# Stepwise changes to a minibinder against a DUF2564 family protein

The target was a DUF2564 family protein.

Target sequence: MAEHSDTSWKNDHPSTLLSNSVQRADHAVKQAMSNPVETAIEQAYNSIEHTENALLHAEHQQENMDTVEQNKQQLERMKQQLREV

Starting binder: SSEEEDEADEKAFEKVLKKIANSKDPKDKKKVKKIKKLLKKVDKKKRKRLYRLVRKMQRLDPDGKDLEWEARFIVQLAQSMAN

Folding the sequences together gives this model.
Amino acid sequence: MAEHSDTSWKNDHPSTLLSNSVQRADHAVKQAMSNPVETAIEQAYNSIEHTENALLHAEHQQENMDTVEQNKQQLERMKQQLREV
Amino acid sequence: SSEEEDEADEKAFEKVLKKIANSKDPKDKKKVKKIKKLLKKVDKKKRKRLYRLVRKMQRLDPDGKDLEWEARFIVQLAQSMAN
Repeated sequence: MAEHSDTSWKNDHPSTLLSNSVQRADHAVKQAMSNPVETAIEQAYNSIEHTENALLHAEHQQENMDTVEQNKQQLERMKQQLREV
Repeated sequence: SSEEEDEADEKAFEKVLKKIANSKDPKDKKKVKKIKKLLKKVDKKKRKRLYRLVRKMQRLDPDGKDLEWEARFIVQLAQSMAN
């Protein structure tokens, strides 16, 4: 019996996963900017790392590249914001 | 993190401090003295977190060229963690 495909259920397309990760990182960076305690700073850096990994996967797939490029630019802005924390 | 990771994080941090201490800018060198003083006030558990965060910070300055920022980041974090 053929196994069910997981491609139908969720936001598991690399570009969608990237967009979700950018949204979570944006929230974490804004939290660190608002309250720069070590735990908030750590969460922001971890979120940036996760987003960088998601970006690499999305770039490897070479699909939805306009969206991928938009999220890449947002990631770079978030890195700049994090450097001001 | 494991003890081996903690030791690697600490060694990487010491290398960062040595790099900043060799900066051409005396303000950076002065921050090294401040960092060492602050770390005496940071408990062992928080120091491990600081070392790990410094490694993460280095990824935002991969060439290691912005010594002013690296030093400022470490001072800020050590101040936040110091009791």

All structures and outcomes here are computer predictions of how the chains fit together, not measurements.

## Step 1: D61H

Binder Asp61, in the loop after helix 3, only grazed target Arg83. With histidine there, predicted binding was stronger, and this variant became the parent.

His61 hydrogen-bonded to target Tyr45 and packed against Tyr45, Lys79 and Arg83. Nearby, binder Asp63 gained a salt bridge to target Arg83, while binder Leu60 lost its backbone hydrogen bond to that arginine and reached target Ile48. The imidazole probably suited the site by offering both a flat packing surface and a polar nitrogen.

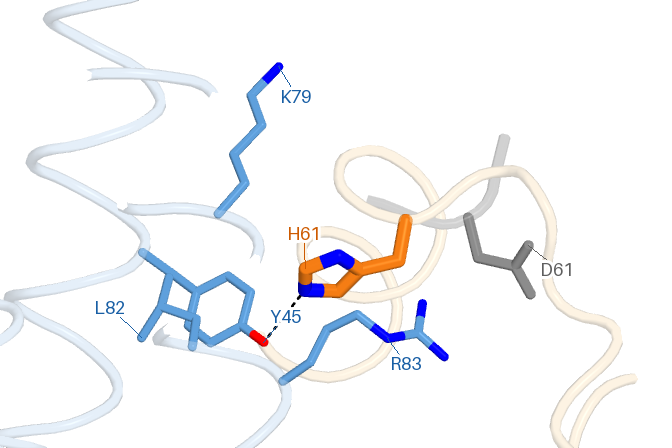
D61H beside target Tyr45, Lys79, Leu82 and Arg83, with the old side chain in gray, the new one in orange and target residues in blue. These views use one predicted model apiece and draw its polar contacts as dashes; some don't hold up in repeat predictions, and the text doesn't count them.

## Step 2: L53A, L77E

Binder Leu53 in helix 3 lay against target Glu42 and Tyr45, and binder Leu77 in helix 4 against target Glu38 and Ile41. Predicted affinity fell sharply, and both leucines stayed.

No reliable complex emerged. Alanine removed packing surface, while glutamate put a negative charge beside target Glu38, so either could have been responsible.

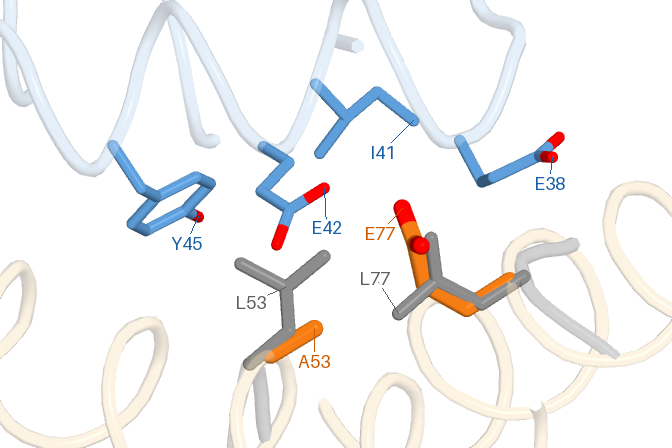
L53A and L77E laid onto the parent's pose, near target Glu38, Ile41, Glu42 and Tyr45.

## Step 3: R59K, H61L, Q76Y, M81H

Binder Arg59 in helix 3 formed salt bridges with target Glu49 and Glu52, and His61 sat against target Tyr45, Lys79 and Arg83. In helix 4, Gln76 brushed target Pro36, Ile41 and Val85, and Met81 rested on target Glu38. The variant ranked far lower and was dropped.

Its binding position was uncertain. Leucine could not make the His61 hydrogen bond, a plausible cost that could not be separated from the other changes.

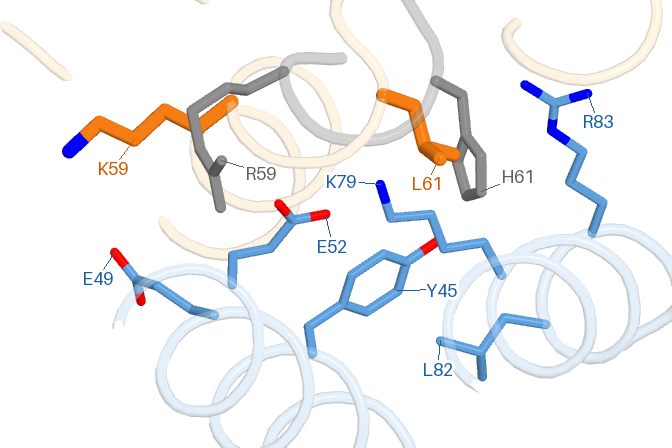
H61L and R59K with target Tyr45, Glu49, Glu52, Lys79, Leu82 and Arg83.

## Step 4: R52P, L53N, K56R, L77F

In binder helix 3, Arg52 had no lasting target contact, Leu53 covered target Glu42 and Tyr45, and Lys56 bonded to target Asn46 and Glu49. Binder Leu77 met target Glu38 and Ile41. The set was computed to be highly unfavorable, so the parent stood.

Binder Asn53 hydrogen-bonded to target Glu42 but left Tyr45. Binder Arg56 kept the Glu49 salt bridge and exchanged Asn46 for packing on Tyr45, while Phe77 kept the leucine's partners. Proline lacks the backbone NH that a helix needs, so Pro52 may have done harm without touching the target.

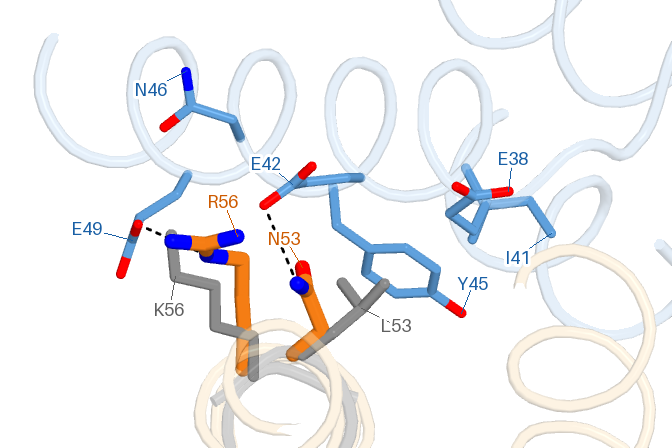
K56R and L53N among target Glu38, Ile41, Glu42, Tyr45, Asn46 and Glu49.

## Step 5: L60V, S80N

Binder Leu60, late in helix 3, packed against target Tyr45, Ile48 and Lys79. Binder Ser80 in helix 4 hydrogen-bonded to the side chain and backbone of target Glu38. Predicted binding was about the same, and neither change was kept.

Val60 retained the leucine's partners and added target Glu49, while Asn80 bonded to the backbone of target Pro36 instead of Glu38. Both changes may have been tolerated, or a gain may have offset a loss.

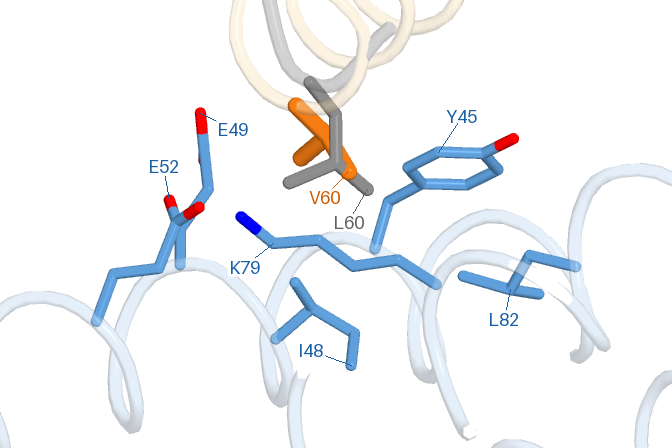
L60V with target Tyr45, Ile48, Glu49, Glu52, Lys79 and Leu82.

## Step 6: R49T, R52K, L53T, R59L

These changes all lay in binder helix 3. Arg49 paired with target Glu42 and Arg59 with target Glu49 and Glu52; Leu53 touched target Glu42 and Tyr45, and Arg52 had no regular partner. The predicted effect was strongly negative, and the set was discarded.

The binder could not be placed with confidence. Removing positive charge opposite an acidic surface was one likely cause, and threonine's weaker preference for helices was another.

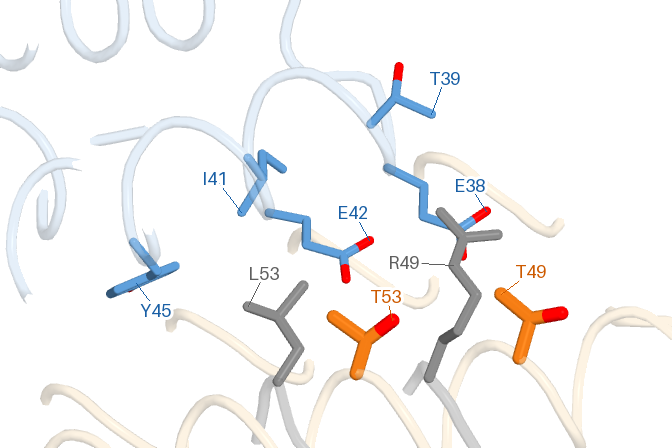
L53T and R49T near target Glu38, Thr39, Ile41, Glu42 and Tyr45.

## Step 7: L60K

This time binder Leu60, lying against target Tyr45, Ile48 and Lys79, changed alone. Predicted binding was much weaker, and leucine remained.

There was no dependable pose. Lysine probably brought a charge into a largely nonpolar patch, close to the target's own Lys79. Together with step 5, this suggested that the site accepted a smaller hydrophobic residue more readily than a positive one.

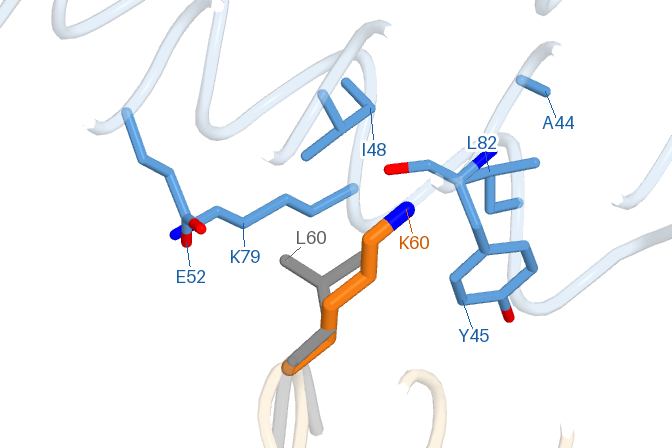
L60K laid onto the parent's pose, with target Ala44, Tyr45, Ile48, Glu52, Lys79 and Leu82.

## Step 8: L53N, L60Q, D66Y, Q76M

Binder Leu53 and Leu60 both packed on target Tyr45 and neighboring residues. Binder loop residue Asp66 only skimmed target Arg83, as Gln76 did Pro36, Ile41 and Val85. This combination ranked far below the parent and went no further.

It gave no convincing complex. Replacing both leucines with polar amides may have spoiled the packing around target Tyr45, though the other changes could also have contributed.

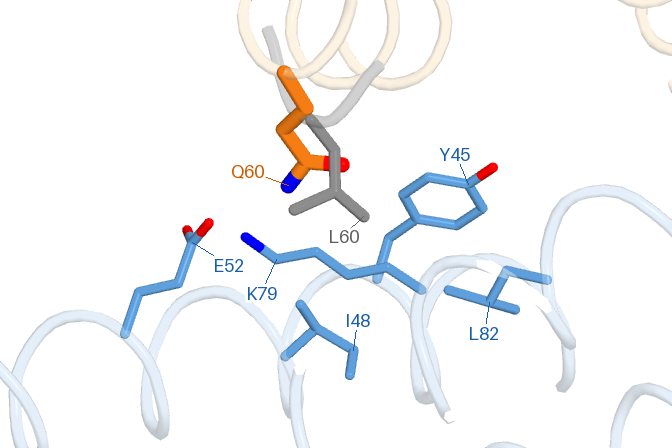
L60Q laid onto the parent's pose, beside target Tyr45, Ile48, Glu52, Lys79 and Leu82.

## Step 9: L60V, M81L

Binder Leu60 contacted target Tyr45, Ile48 and Lys79, and binder Met81 contacted target Glu38. Predicted affinity rose, making this the new parent.

Val60 and Leu81 kept those same partners. Binder Leu53 gained target Ile41, although Arg59 lost its salt bridge to target Glu52 and Ser80 a hydrogen bond to Glu38. The shorter side chains may have let the helices settle better, but the contacts offered no clear explanation. Step 5 had paired L60V with a different change, so it did not establish which one helped here.

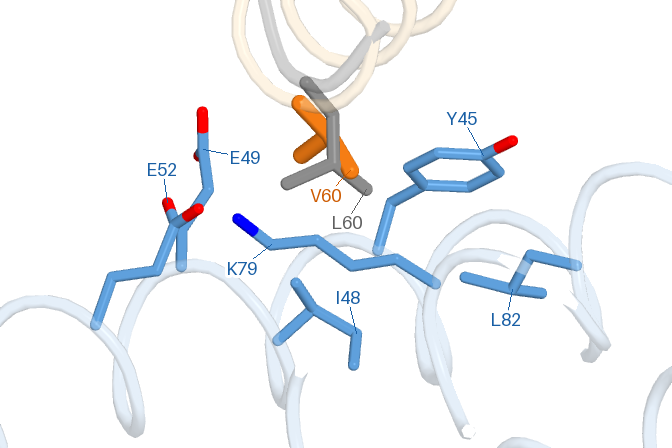
L60V surrounded by target Tyr45, Ile48, Glu49, Glu52, Lys79 and Leu82.

## Step 10: K56L

Binder Lys56 hydrogen-bonded to target Asn46 and made a salt bridge and packing contact with Glu49. The change was computed to be unfavorable and was not adopted.

Leu56 packed against target Tyr45, Asn46 and Glu49 but could form neither polar bond. Elsewhere, binder Asp63 lost target Arg83, and Ser80 lost packing on Val37 and Glu38. Nonpolar contact was apparently a poor substitute for an amine at this polar site.

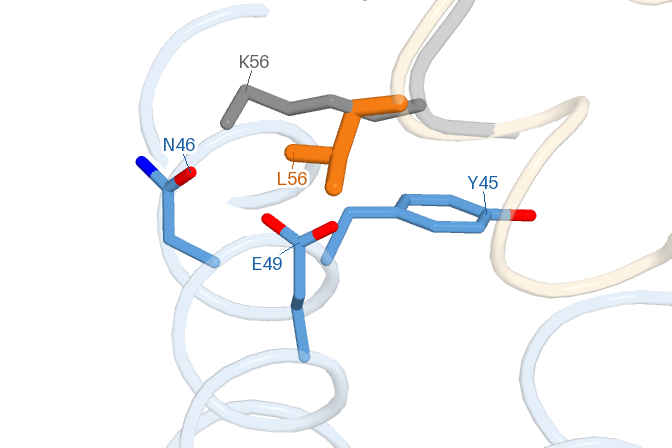
K56L next to target Tyr45, Asn46 and Glu49.

## Step 11: R59L, F73N

Binder Arg59 paired with target Glu49, and binder Phe73 in helix 4 packed against target Ile41 and Tyr45. Predicted binding weakened greatly, so both original residues stayed.

Leu59 made no persistent contact, Asn73 only brushed target Val85, and binder Leu53 lost target Ile41. The loss of both a salt bridge and central aromatic packing probably explained the result, in unknown shares.

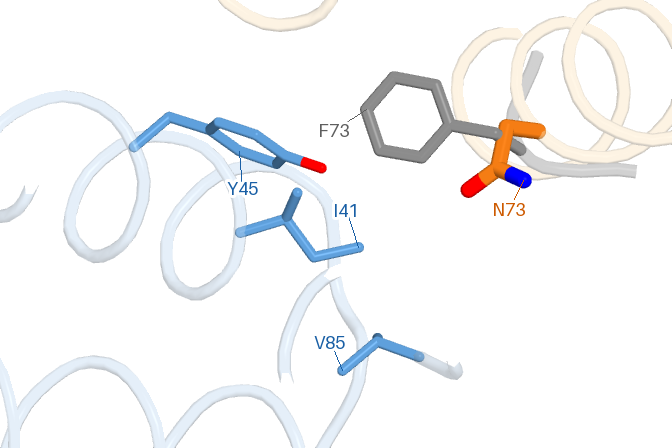
F73N with target Ile41, Tyr45 and Val85.

## Step 12: F13Y, A21K, L53I, W69F

Binder Phe13 and Ala21 in helix 1 had no stable target contacts. Leu53 touched target Glu38, Ile41, Glu42 and Tyr45, while Trp69 in helix 4 packed on target Arg83 and hydrogen-bonded to its backbone. The predicted effect was positive, and all four changes entered the parent.

Tyr13 and Lys21 remained off the interface, Ile53 kept only target Glu38 and Glu42, and Phe69 packed on Arg83 without the hydrogen bond. Binder Asp66 gained a salt bridge to target Arg83 and Ser80 regained its Glu38 hydrogen bond, while Lys56 lost its Glu49 salt bridge. The smaller ring may have helped Asp66 reach the arginine, but no change was tested alone.

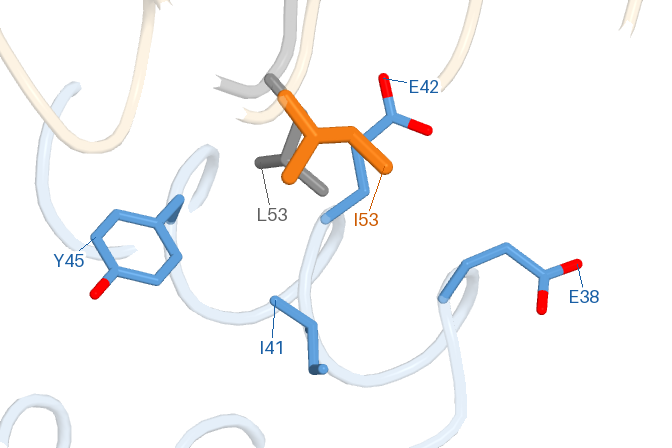
L53I facing target Glu38, Ile41, Glu42 and Tyr45.

## Step 13: Q76R

Binder Gln76 now packed against target Pro36 and Val85. Arginine left predicted affinity essentially unchanged and was not carried forward.

Arg76 kept target Pro36 and hydrogen-bonded to the backbone of Val85. That bond may have been too exposed to water to add much.

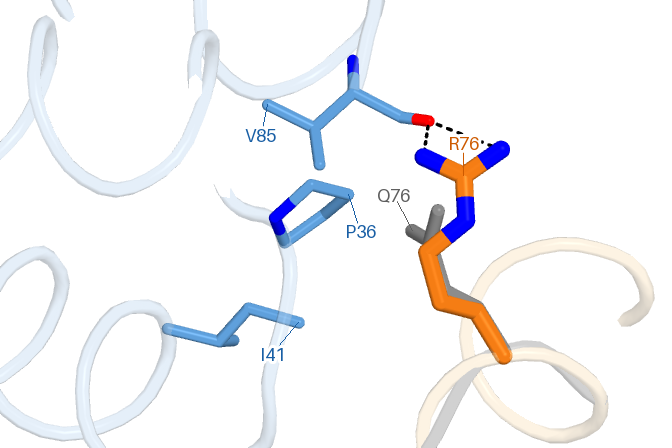
Q76R near target Pro36, Ile41 and Val85.

## Step 14: R52L, R59Y, F69N, R72A

Binder Arg52 now formed a salt bridge with target Glu42, as Arg59 did with Glu49. In helix 4, Phe69 lay on target Arg83, and Arg72 lightly touched target Arg83, Glu84 and Val85. Predicted affinity fell steeply, and the parent was retained.

Leu52, Asn69 and Ala72 held no lasting contacts, and Tyr59 only grazed target Glu49 and Glu52. Binder Asp66 also lost target Arg83. New contacts, including a restored bridge from binder Lys56 to target Glu49, apparently could not make up for the lost charge pairs and ring packing.

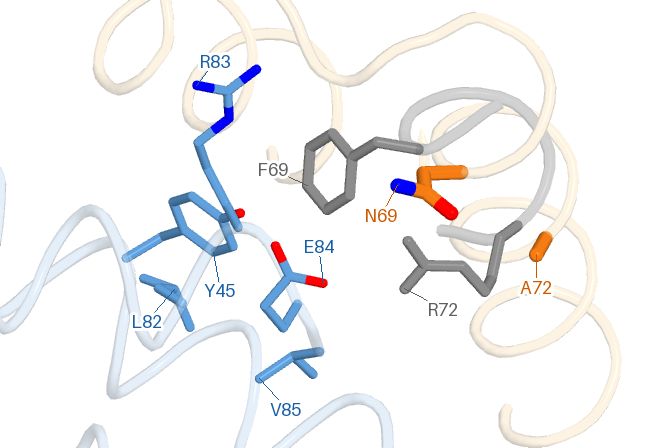
F69N and R72A with target Tyr45, Leu82, Arg83, Glu84 and Val85.

## Step 15: E7A, Q76R

Binder Glu7 in helix 1 had no regular target partner, while Gln76 met target Pro36 and Val85. The pair ranked about level with the parent, which was kept.

Ala7 stayed off the interface. Arg76 packed on target Pro36 and Ile41 without the hydrogen bond of step 13, suggesting that this bond mattered little.

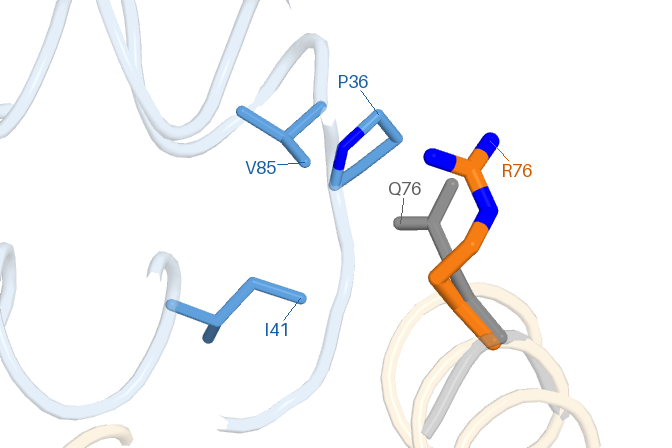
Q76R alongside target Pro36, Ile41 and Val85.

## Step 16: Q76W

Here tryptophan replaced binder Gln76, the neighbor of target Pro36 and Val85. Predicted binding was weaker, and glutamine stayed.

Trp76 packed against target Pro36, Val37 and Ile41, but binder Leu77 lost Ile41 and Ser80 lost its hydrogen bond to the Glu38 backbone. The rigid indole probably crowded its neighbors, whereas flexible glutamine or arginine could adapt.

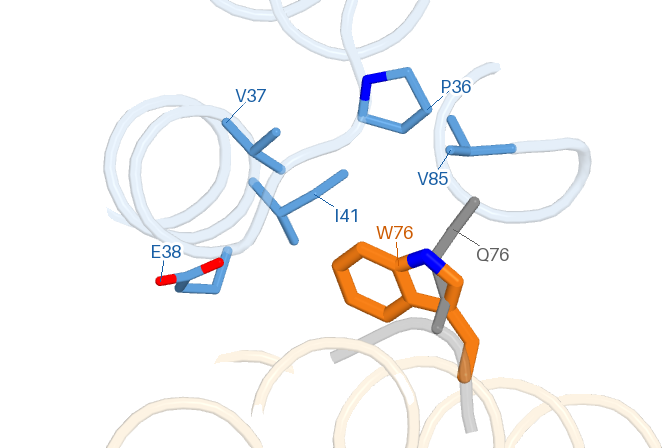
Q76W among target Pro36, Val37, Glu38, Ile41 and Val85.

## Step 17: N22K

Binder Asn22 in helix 1 made no sustained contact with the target. The predicted effect was neutral, and the change was left out.

Lys22 found no partner either, so its charge was presumably too remote to matter.

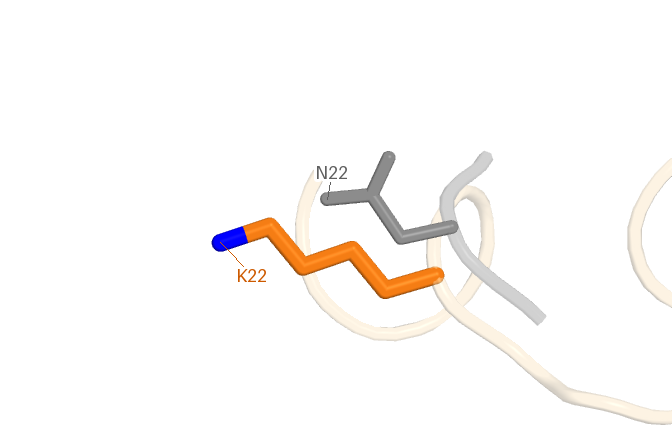
N22K, with no target residue close enough to be drawn.

## Step 18: E7A, K31T

Neither binder Glu7 in helix 1 nor Lys31 in helix 2 engaged the target. Predicted binding held steady, and the parent stayed as it was.

Ala7 and Thr31 also lay outside the interface, which probably explained the lack of effect.

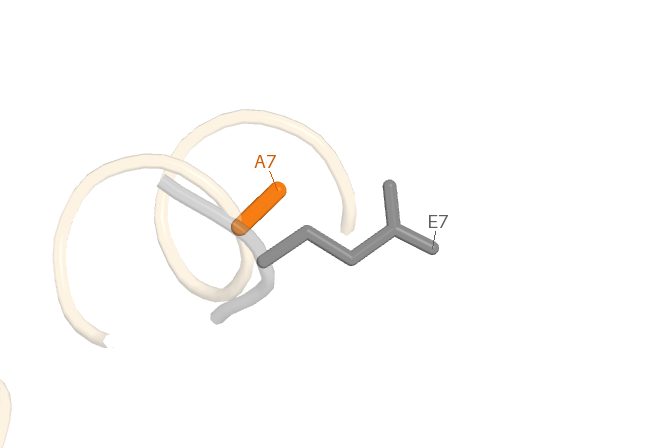
E7A, with no target residue near enough to appear.

## Step 19: D66L

Binder Asp66, in the loop before helix 4, formed a salt bridge with target Arg83. The change was computed to be very unfavorable and was rejected.

No trustworthy pose remained. Leucine could not pair with the arginine, but earlier parents had docked with little contact from Asp66, so the aspartate may also have supported the loop's shape.

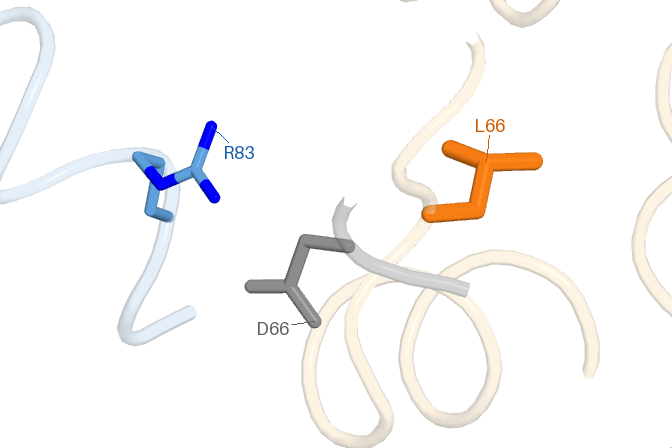
D66L laid onto the parent's pose, beside target Arg83.

## The final design and what the target wanted

The best design was the one from step 12, carrying F13Y, A21K, L53I, L60V, D61H, W69F and M81L. It ranked far higher than the starting binder, and its interface was predicted with confidence.

Final sequence: SSEEEDEADEKAYEKVLKKIKNSKDPKDKKKVKKIKKLLKKVDKKKRKRLYRIVRKMQRVHPDGKDLEFEARFIVQLAQSLAN

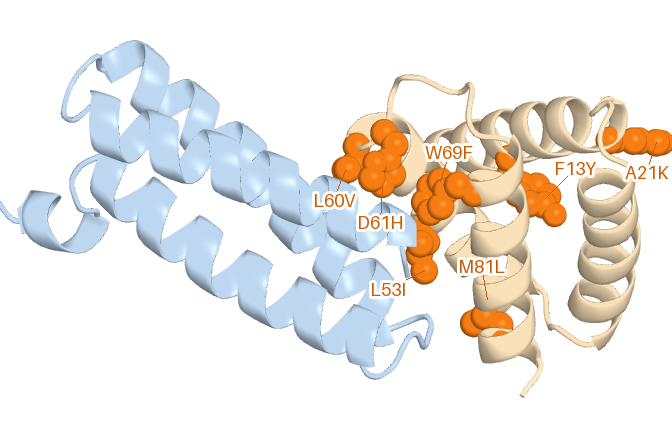
The whole final complex, with the target in pale blue, the binder in pale orange and side chains that differ from the start as orange spheres.

The predictions favored a hydrophobic center around target Ile41, Tyr45 and Ile48, covered by binder Met57, Val60, Phe73 and Leu77. Binder position 60 accepted leucine or valine but not lysine. Beside it, His61 combined packing with a hydrogen bond to target Tyr45 and was the only improvement traced to a single change. Binder Ile53 and Leu81 extended the packing toward target Glu38, which Ser80 held by hydrogen bonds.

Around that center, the predictions favored complementary charge. Binder Arg49, Arg52 and Arg59 paired with target Glu38, Glu42 and Glu49, respectively, and Lys56 bonded to target Asn46. Target Arg83 was met by binder Asp63 and Asp66, with the ring of Phe69 against it. Binder position 76 suited a flexible polar residue, and the changes at 7, 22 and 31 made little difference.

The clearest things to avoid, each computed to be unfavorable on its own, were lysine at binder position 60, leucine at 56 or 66, and tryptophan at 76. Combined changes also argued, less directly, against proline in helix 3, removing that helix's arginines, and putting small or polar residues at binder positions 53, 69, 73 and 77.